The target was a sigma factor-like helix-turn-helix DNA-binding protein from Paenibacillus.

Target sequence: MHSAINSAGLTDRQTEAIAWVYGVDLTQERAAAIMGVLRQTVAKLADEAVDKIAAVYQRWDYGEVTCEYSETSQQAA

Starting nanobody, numbered sequentially along the chain: QVQLVESGGRLVQTGGSLRLSCAASGDISGIVIMGWFRQAPGKEREFVAAISWSSGRTYYADSVAGRFTISRDNAKNTVALQMNSLKPEDTAIYYCAAVVWLRDGRLAPYWGQGTQVTVSS

Co-folded model of the target and the binder:
């Protein structure tokens, strides 16, 4: 099973947000249109998801976030 | 790792109906969302419909809302797209997509080969 994700306690909406933004690599605007929310809501859900995942990895293996979000988000600008 | 196989695309008349199917196989335990995108000639690939694996929530593009229905077979990793009241502008190659958590922690998209839907006047 995907232990870091299971341990992070993501809500369904947080999971869906990162699936669109980082899985399919959609812009936040396009993900927001799909989900029926504001772009800012997608950004918040994605940030919360990353924070939760990072907290799990910090607990297990200090100093590394191994999900694709960390690499993509840091480079997206 | 994950294979997606679409079926059901064909030629239909305006106003007709069609049902597409997509079966997922391989390392499918990490599926998060499955759904459909389409690409018409000369256009960018666009979102059509999706269903969340964890919540069961469905999502639709405005252009298809009320006409298309996405559903999931709970016993299998299969999604279907029921397309009613078809219009010529629905003509496109329809791609099944899945977003999957891989065992190494990456979140990755998978795409089917596409199935052609053609709606004649």

All structures and effects on binding described here were predicted by a model, not measured in a laboratory.

## Variant 1: S55W+R57Y

In the binder's CDR2, S55 lay against target D12 and hydrogen-bonded to target E16, while R57 formed a salt bridge with E16 near the like charge of target R13. The variant ranked far lower than the starting design, its parent. It could not be placed reliably, possibly because both replacements removed polar partners of E16.

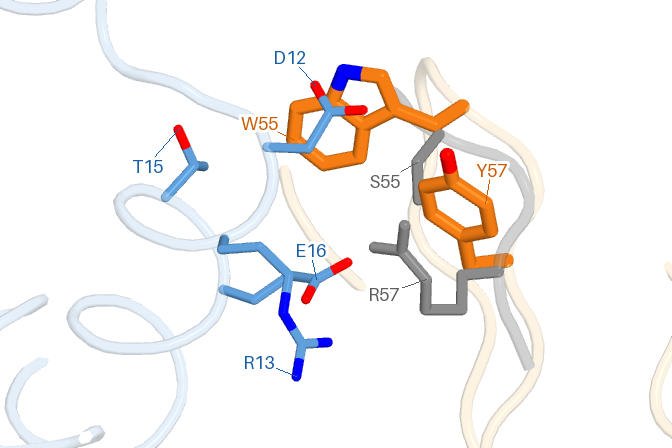
S55W+R57Y, with old side chains in gray, new ones in orange and target D12, R13, T15 and E16 in blue. Dashes in these pictures mark polar contacts in a single prediction; a bond that most other predictions lack is treated as absent in the text.

## Variant 2: S52T+S55V

Both binder serines hydrogen-bonded to target E16, and S55 also touched target D12. The ranking hardly moved, and the parent stayed. T52 and V55 still rested on E16 and D12 respectively, but the hydrogen bonds disappeared, as did those from binder S54 and W101 to the target. Small branched side chains seemed tolerable here.

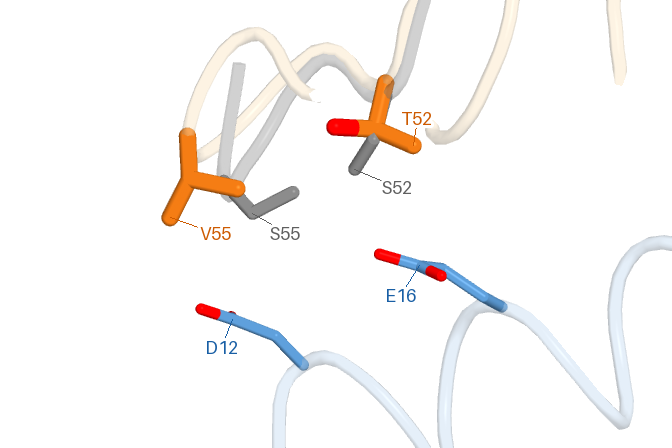
S52T+S55V beside target D12 and E16.

## Variant 3: I33L+R57N

I33 in CDR1 contacted target E16, A19 and W20, and binder R57 paired with E16 near target R13. This variant came out ahead in the prediction and became the parent. L33 kept A19 and W20, while N57 only grazed E16. Relief of repulsion from R13 or a better leucine fit may have outweighed the lost salt bridge, but neither replacement was tested alone.

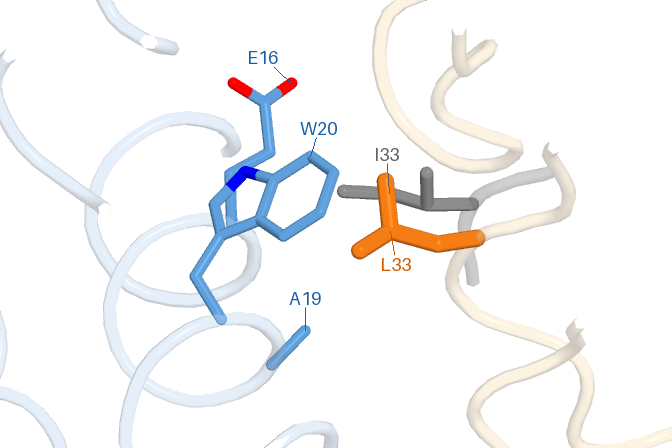
I33L with target E16, A19 and W20.

## Variant 4: P109R

P109 in CDR3 sat against target G23. With arginine there, the modelled interaction got much weaker. R109 touched target G23 and V24 and hydrogen-bonded to the V24 backbone, but the binder shifted. The compact proline probably suited the parent's orientation better.

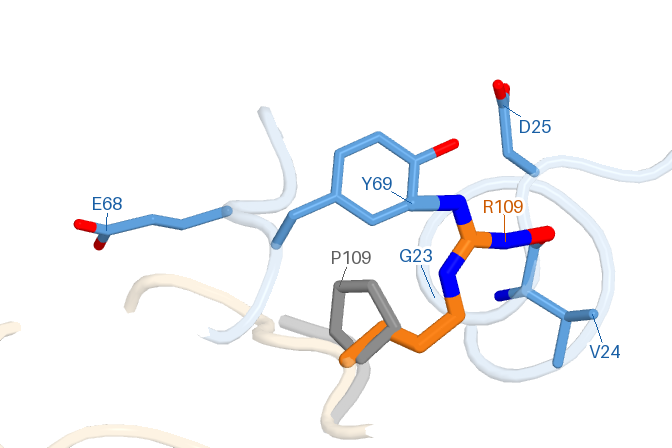
P109R near target G23, V24 and D25.

## Variant 5: L33F+S54G

Binder L33 rested on target A19 and W20, and S54 in CDR2 brushed target D12, T15 and E16. The pair ranked far worse than the parent. F33 additionally reached target V24 and binder V32 gained A19, while G54 had no stable contact. Aromatic bulk or a looser CDR2 could have been responsible.

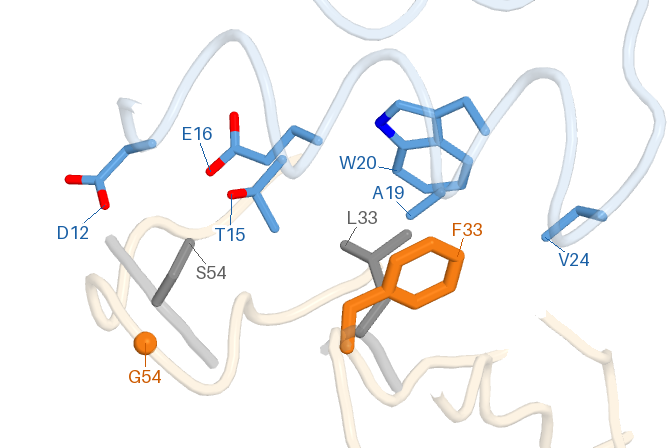
L33F+S54G among target D12, T15, E16, A19, W20 and V24.

## Variant 6: G30Q+P109R

G30 in CDR1 had no lasting target contact, and binder P109 touched target G23. The variant ranked lower. Q30 stayed unengaged, R109 again bonded to the target V24 backbone in a shifted complex, and binder L107 lost target I18. The repeated shift suggested that arginine disturbed this edge of the interface.

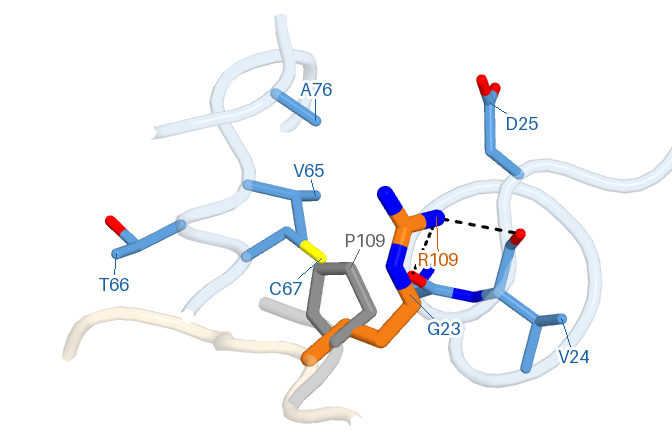
P109R with target G23, V24, D25 and V65.

## Variant 7: Y59H+L107S

Y59 in CDR2 hydrogen-bonded to target E16 and lay against target I34 and M35, while L107 in CDR3 covered target I18 and G23. Together the replacements were expected to hurt badly. No dependable arrangement emerged, plausibly because smaller, more polar residues stripped two hydrophobic contacts at once.

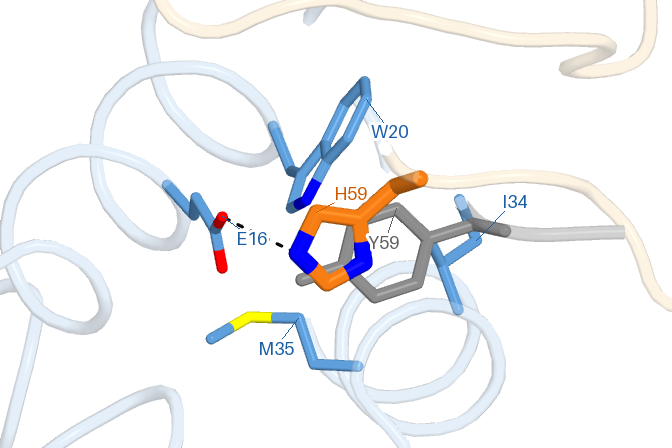
Y59H beside target E16, W20, I34 and M35.

## Variant 8: S55R

Binder S55 touched target D12 and hydrogen-bonded to target E16. Arginine came out far behind in the prediction, and the binder's position became uncertain. Although its charge complemented both acids, its long side chain probably could not reproduce serine's close fit.

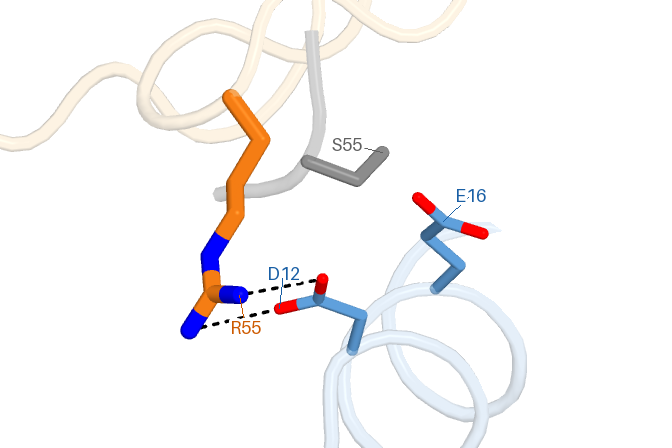
S55R next to target D12 and E16.

## Variant 9: V32P+L33M

In CDR1, V32 lightly touched target T15 and A19, and L33 contacted target A19 and W20. This combination ranked far below the parent and gave no trustworthy complex. Proline may have distorted the loop, or flexible methionine may have fitted less snugly than leucine.

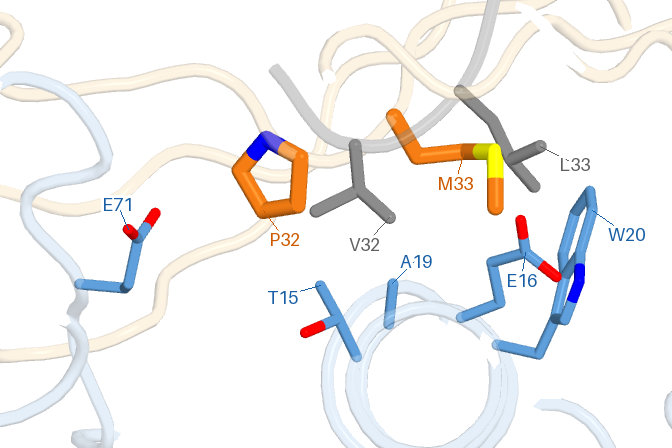
V32P+L33M with target T15, E16, A19 and W20.

## Variant 10: S54T+R103S

Binder S54 skimmed target D12, T15 and E16, and R103 in CDR3 just reached target M1. The modelled interaction was essentially unchanged, so neither replacement was kept. T54 still grazed D12 and T15, and S103 grazed M1, suggesting that these side chains contributed little.

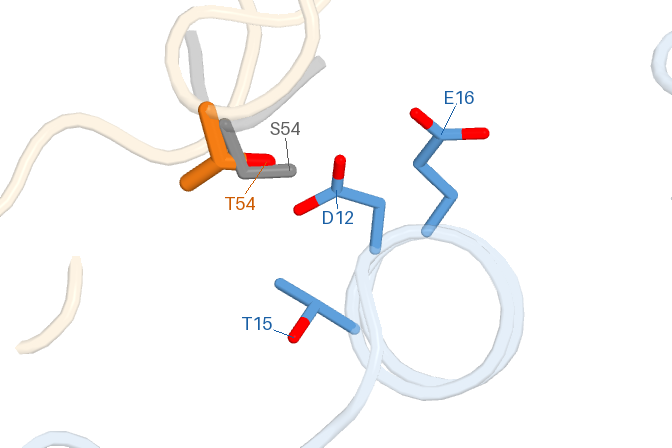
S54T near target D12, T15 and E16.

## Variant 11: S55L+Y59F

Binder S55 and Y59 each hydrogen-bonded to target E16, with S55 also meeting target D12 and Y59 meeting target I34 and M35. The variant ranked much worse, and the model could not settle on a placement. Removing both hydroxyls may have left E16 in overly nonpolar surroundings.

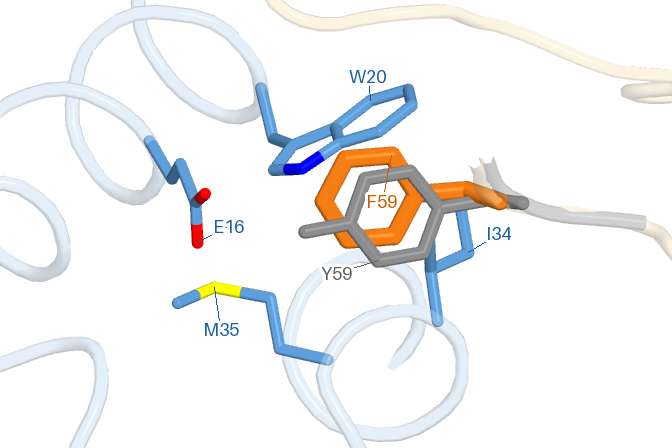
Y59F with target E16, W20, I34 and M35.

## Variant 12: S55Y+Y59F

The same two binder partners of target E16 were replaced, now with tyrosine at 55. The result came out behind the parent in the prediction. Y55 lay on target D12 and T15, F59 kept its packing and added target W20, and binder N57 gained a hydrogen bond to E16. That substitute bond may explain why tyrosine cost less than leucine.

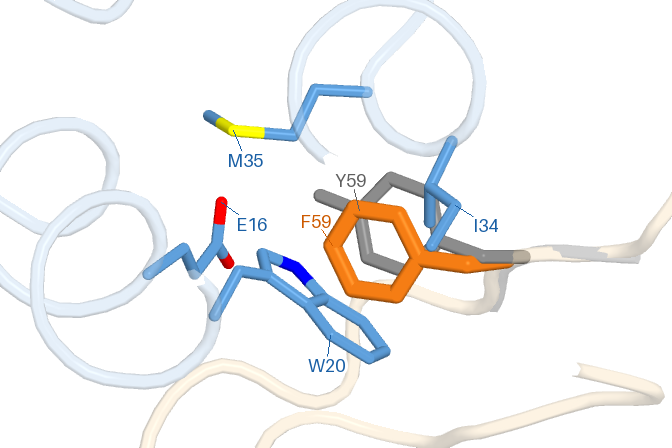
Y59F among target E16, W20, I34 and M35.

## Variant 13: Y59A

Binder Y59 offered its hydroxyl to target E16 and its ring to target I34 and M35. Alanine alone was expected to hurt severely. Without ring or hydroxyl the binder had no reliable placement, implying that this tyrosine was an anchor.

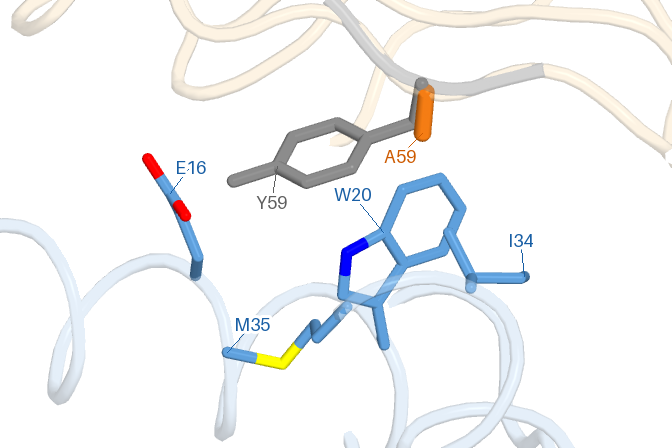
Y59A shown against target E16, W20, I34 and M35.

## Variant 14: V99L

V99 in CDR3 sat on target A19 and G23. Leucine ranked far lower, leaving the complex poorly defined. Such small target residues let a helix approach closely, so there was probably no room for an extra carbon.

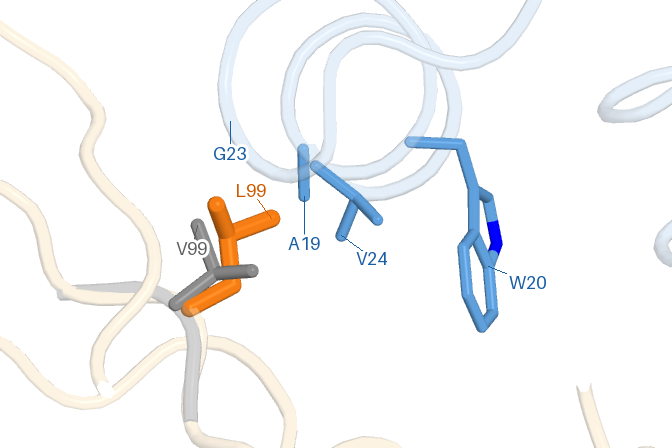
V99L beside target A19, W20, G23 and V24.

## Variant 15: L107E

Binder L107 covered target I18 and G23. The modelled interaction became far weaker with glutamate. E107 kept those contacts, added target A19 and was drawn hydrogen-bonding to the backbone of A19 and G23. Burying a charge against this nonpolar patch likely cost more than those contacts returned.

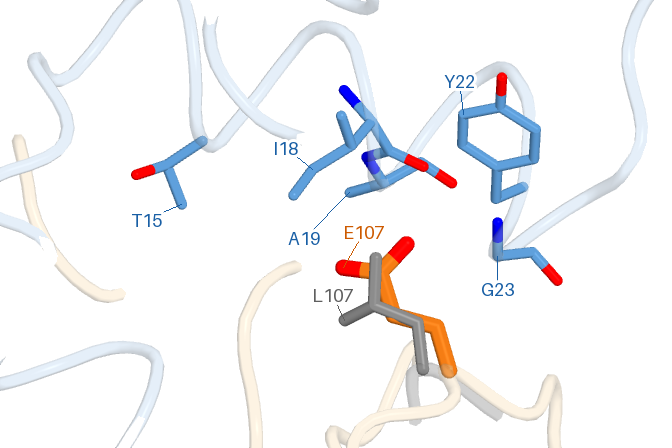
L107E with target I18, A19, Y22 and G23.

## Variant 16: A50W

A50 in CDR2 lay against target W20. The tryptophan variant fell far behind in the prediction. No convincing complex formed, presumably because the new ring competed for the space that alanine left for W20.

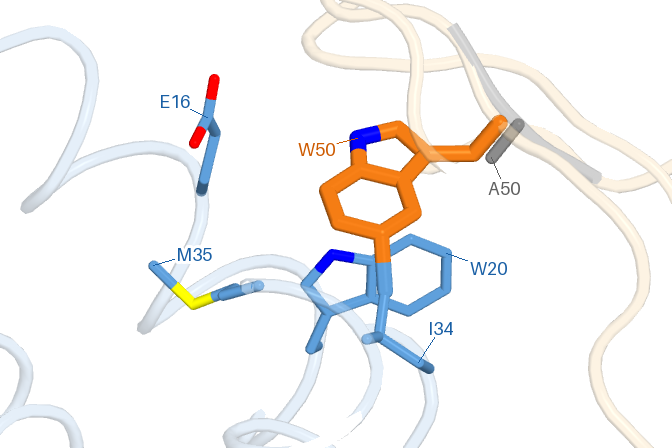
A50W near target E16, W20, I34 and M35.

## Variant 17: S52N+L102P

Binder S52 hydrogen-bonded to target E16, whereas L102 in CDR3 had no consistent contact. The pair ranked much lower, with no clear binding position. Asparagine may have fitted poorly against E16, or proline may have bent CDR3 unfavorably.

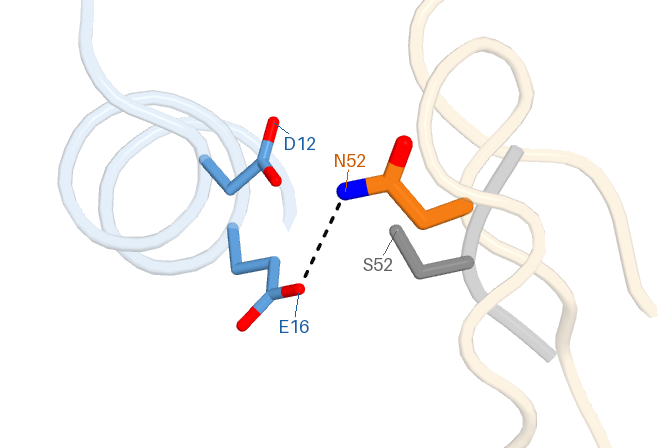
S52N beside target D12 and E16.

## Variant 18: G30A+L102H

Neither G30 nor L102 of the binder made stable contact with the target. Replacing them was expected to hurt. The new residues were likewise unengaged, and binder V32 gained contact with target A19, so the contacts did not explain the decline.

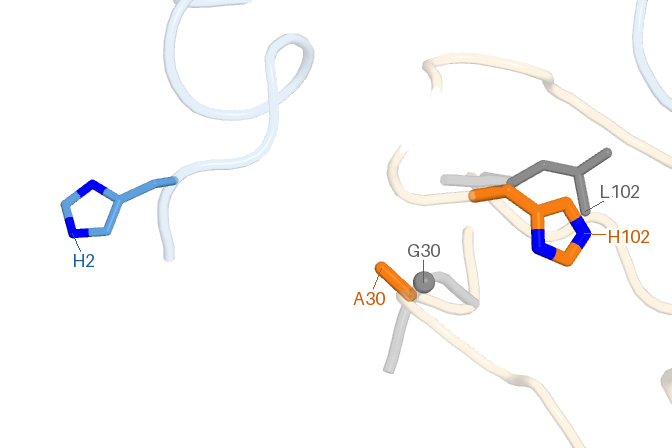
G30A+L102H with target H2.

## Variant 19: R103P

R103 in CDR3 made only glancing contact with target M1. With proline the modelled interaction got stronger, and the replacement was kept. The P103 backbone hydrogen-bonded to target Y57, and binder W101 gained contact with target L10. Since serine at 103 had changed little alongside S54T, proline probably helped by shaping the loop more than by removing a charge.

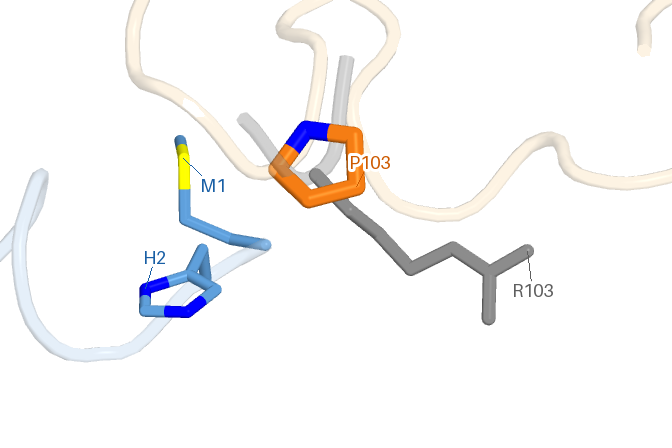
R103P near target M1 and H2.

## The resulting design

The best design carried I33L+R57N+R103P. It ranked far higher than the start, and its interface was predicted with moderate confidence.

Final sequence: QVQLVESGGRLVQTGGSLRLSCAASGDISGIVLMGWFRQAPGKEREFVAAISWSSGNTYYADSVAGRFTISRDNAKNTVALQMNSLKPEDTAIYYCAAVVWLPDGRLAPYWGQGTQVTVSS

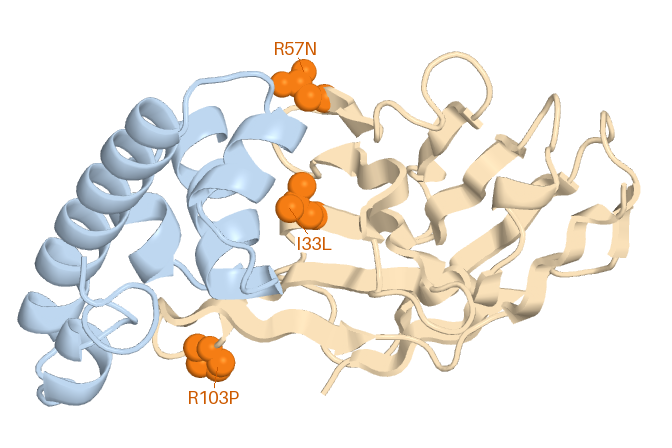
The whole final complex, with the target in pale blue, the binder in pale orange and side chains that differ from the start as orange spheres.

## What the target wanted from a binder

At the target's acidic D12 and E16, the predictions favored small side chains at binder positions 52, 54 and 55, where the final serines all made hydrogen bonds. Threonine at 52 or 54 and valine at 55 were tolerated in pairs, but every variant with a larger residue at 55 ranked lower. Tyrosine was preferred at binder position 59, linking target E16 to I34 and M35. A salt bridge from binder position 57 was dispensable.

Along the target's nonpolar stretch from I18 to V24, the predictions favored closely fitted hydrophobic residues. Binder L33, F47 and a small A50 surrounded target W20. Binder V99, L107 and P109 covered target I18, A19 and G23, and framework F37 and W111 met target V24. In CDR3, proline was favored at 103, with binder W101 nestled among target M1, I5, L10, I18 and I53.

The changes to avoid were extra bulk at binder positions 50 and 99, arginine at 55 or 109, glutamate at 107 and loss of the ring at 59. Added contacts alone were a poor guide, since several variants gained them and still ranked lower.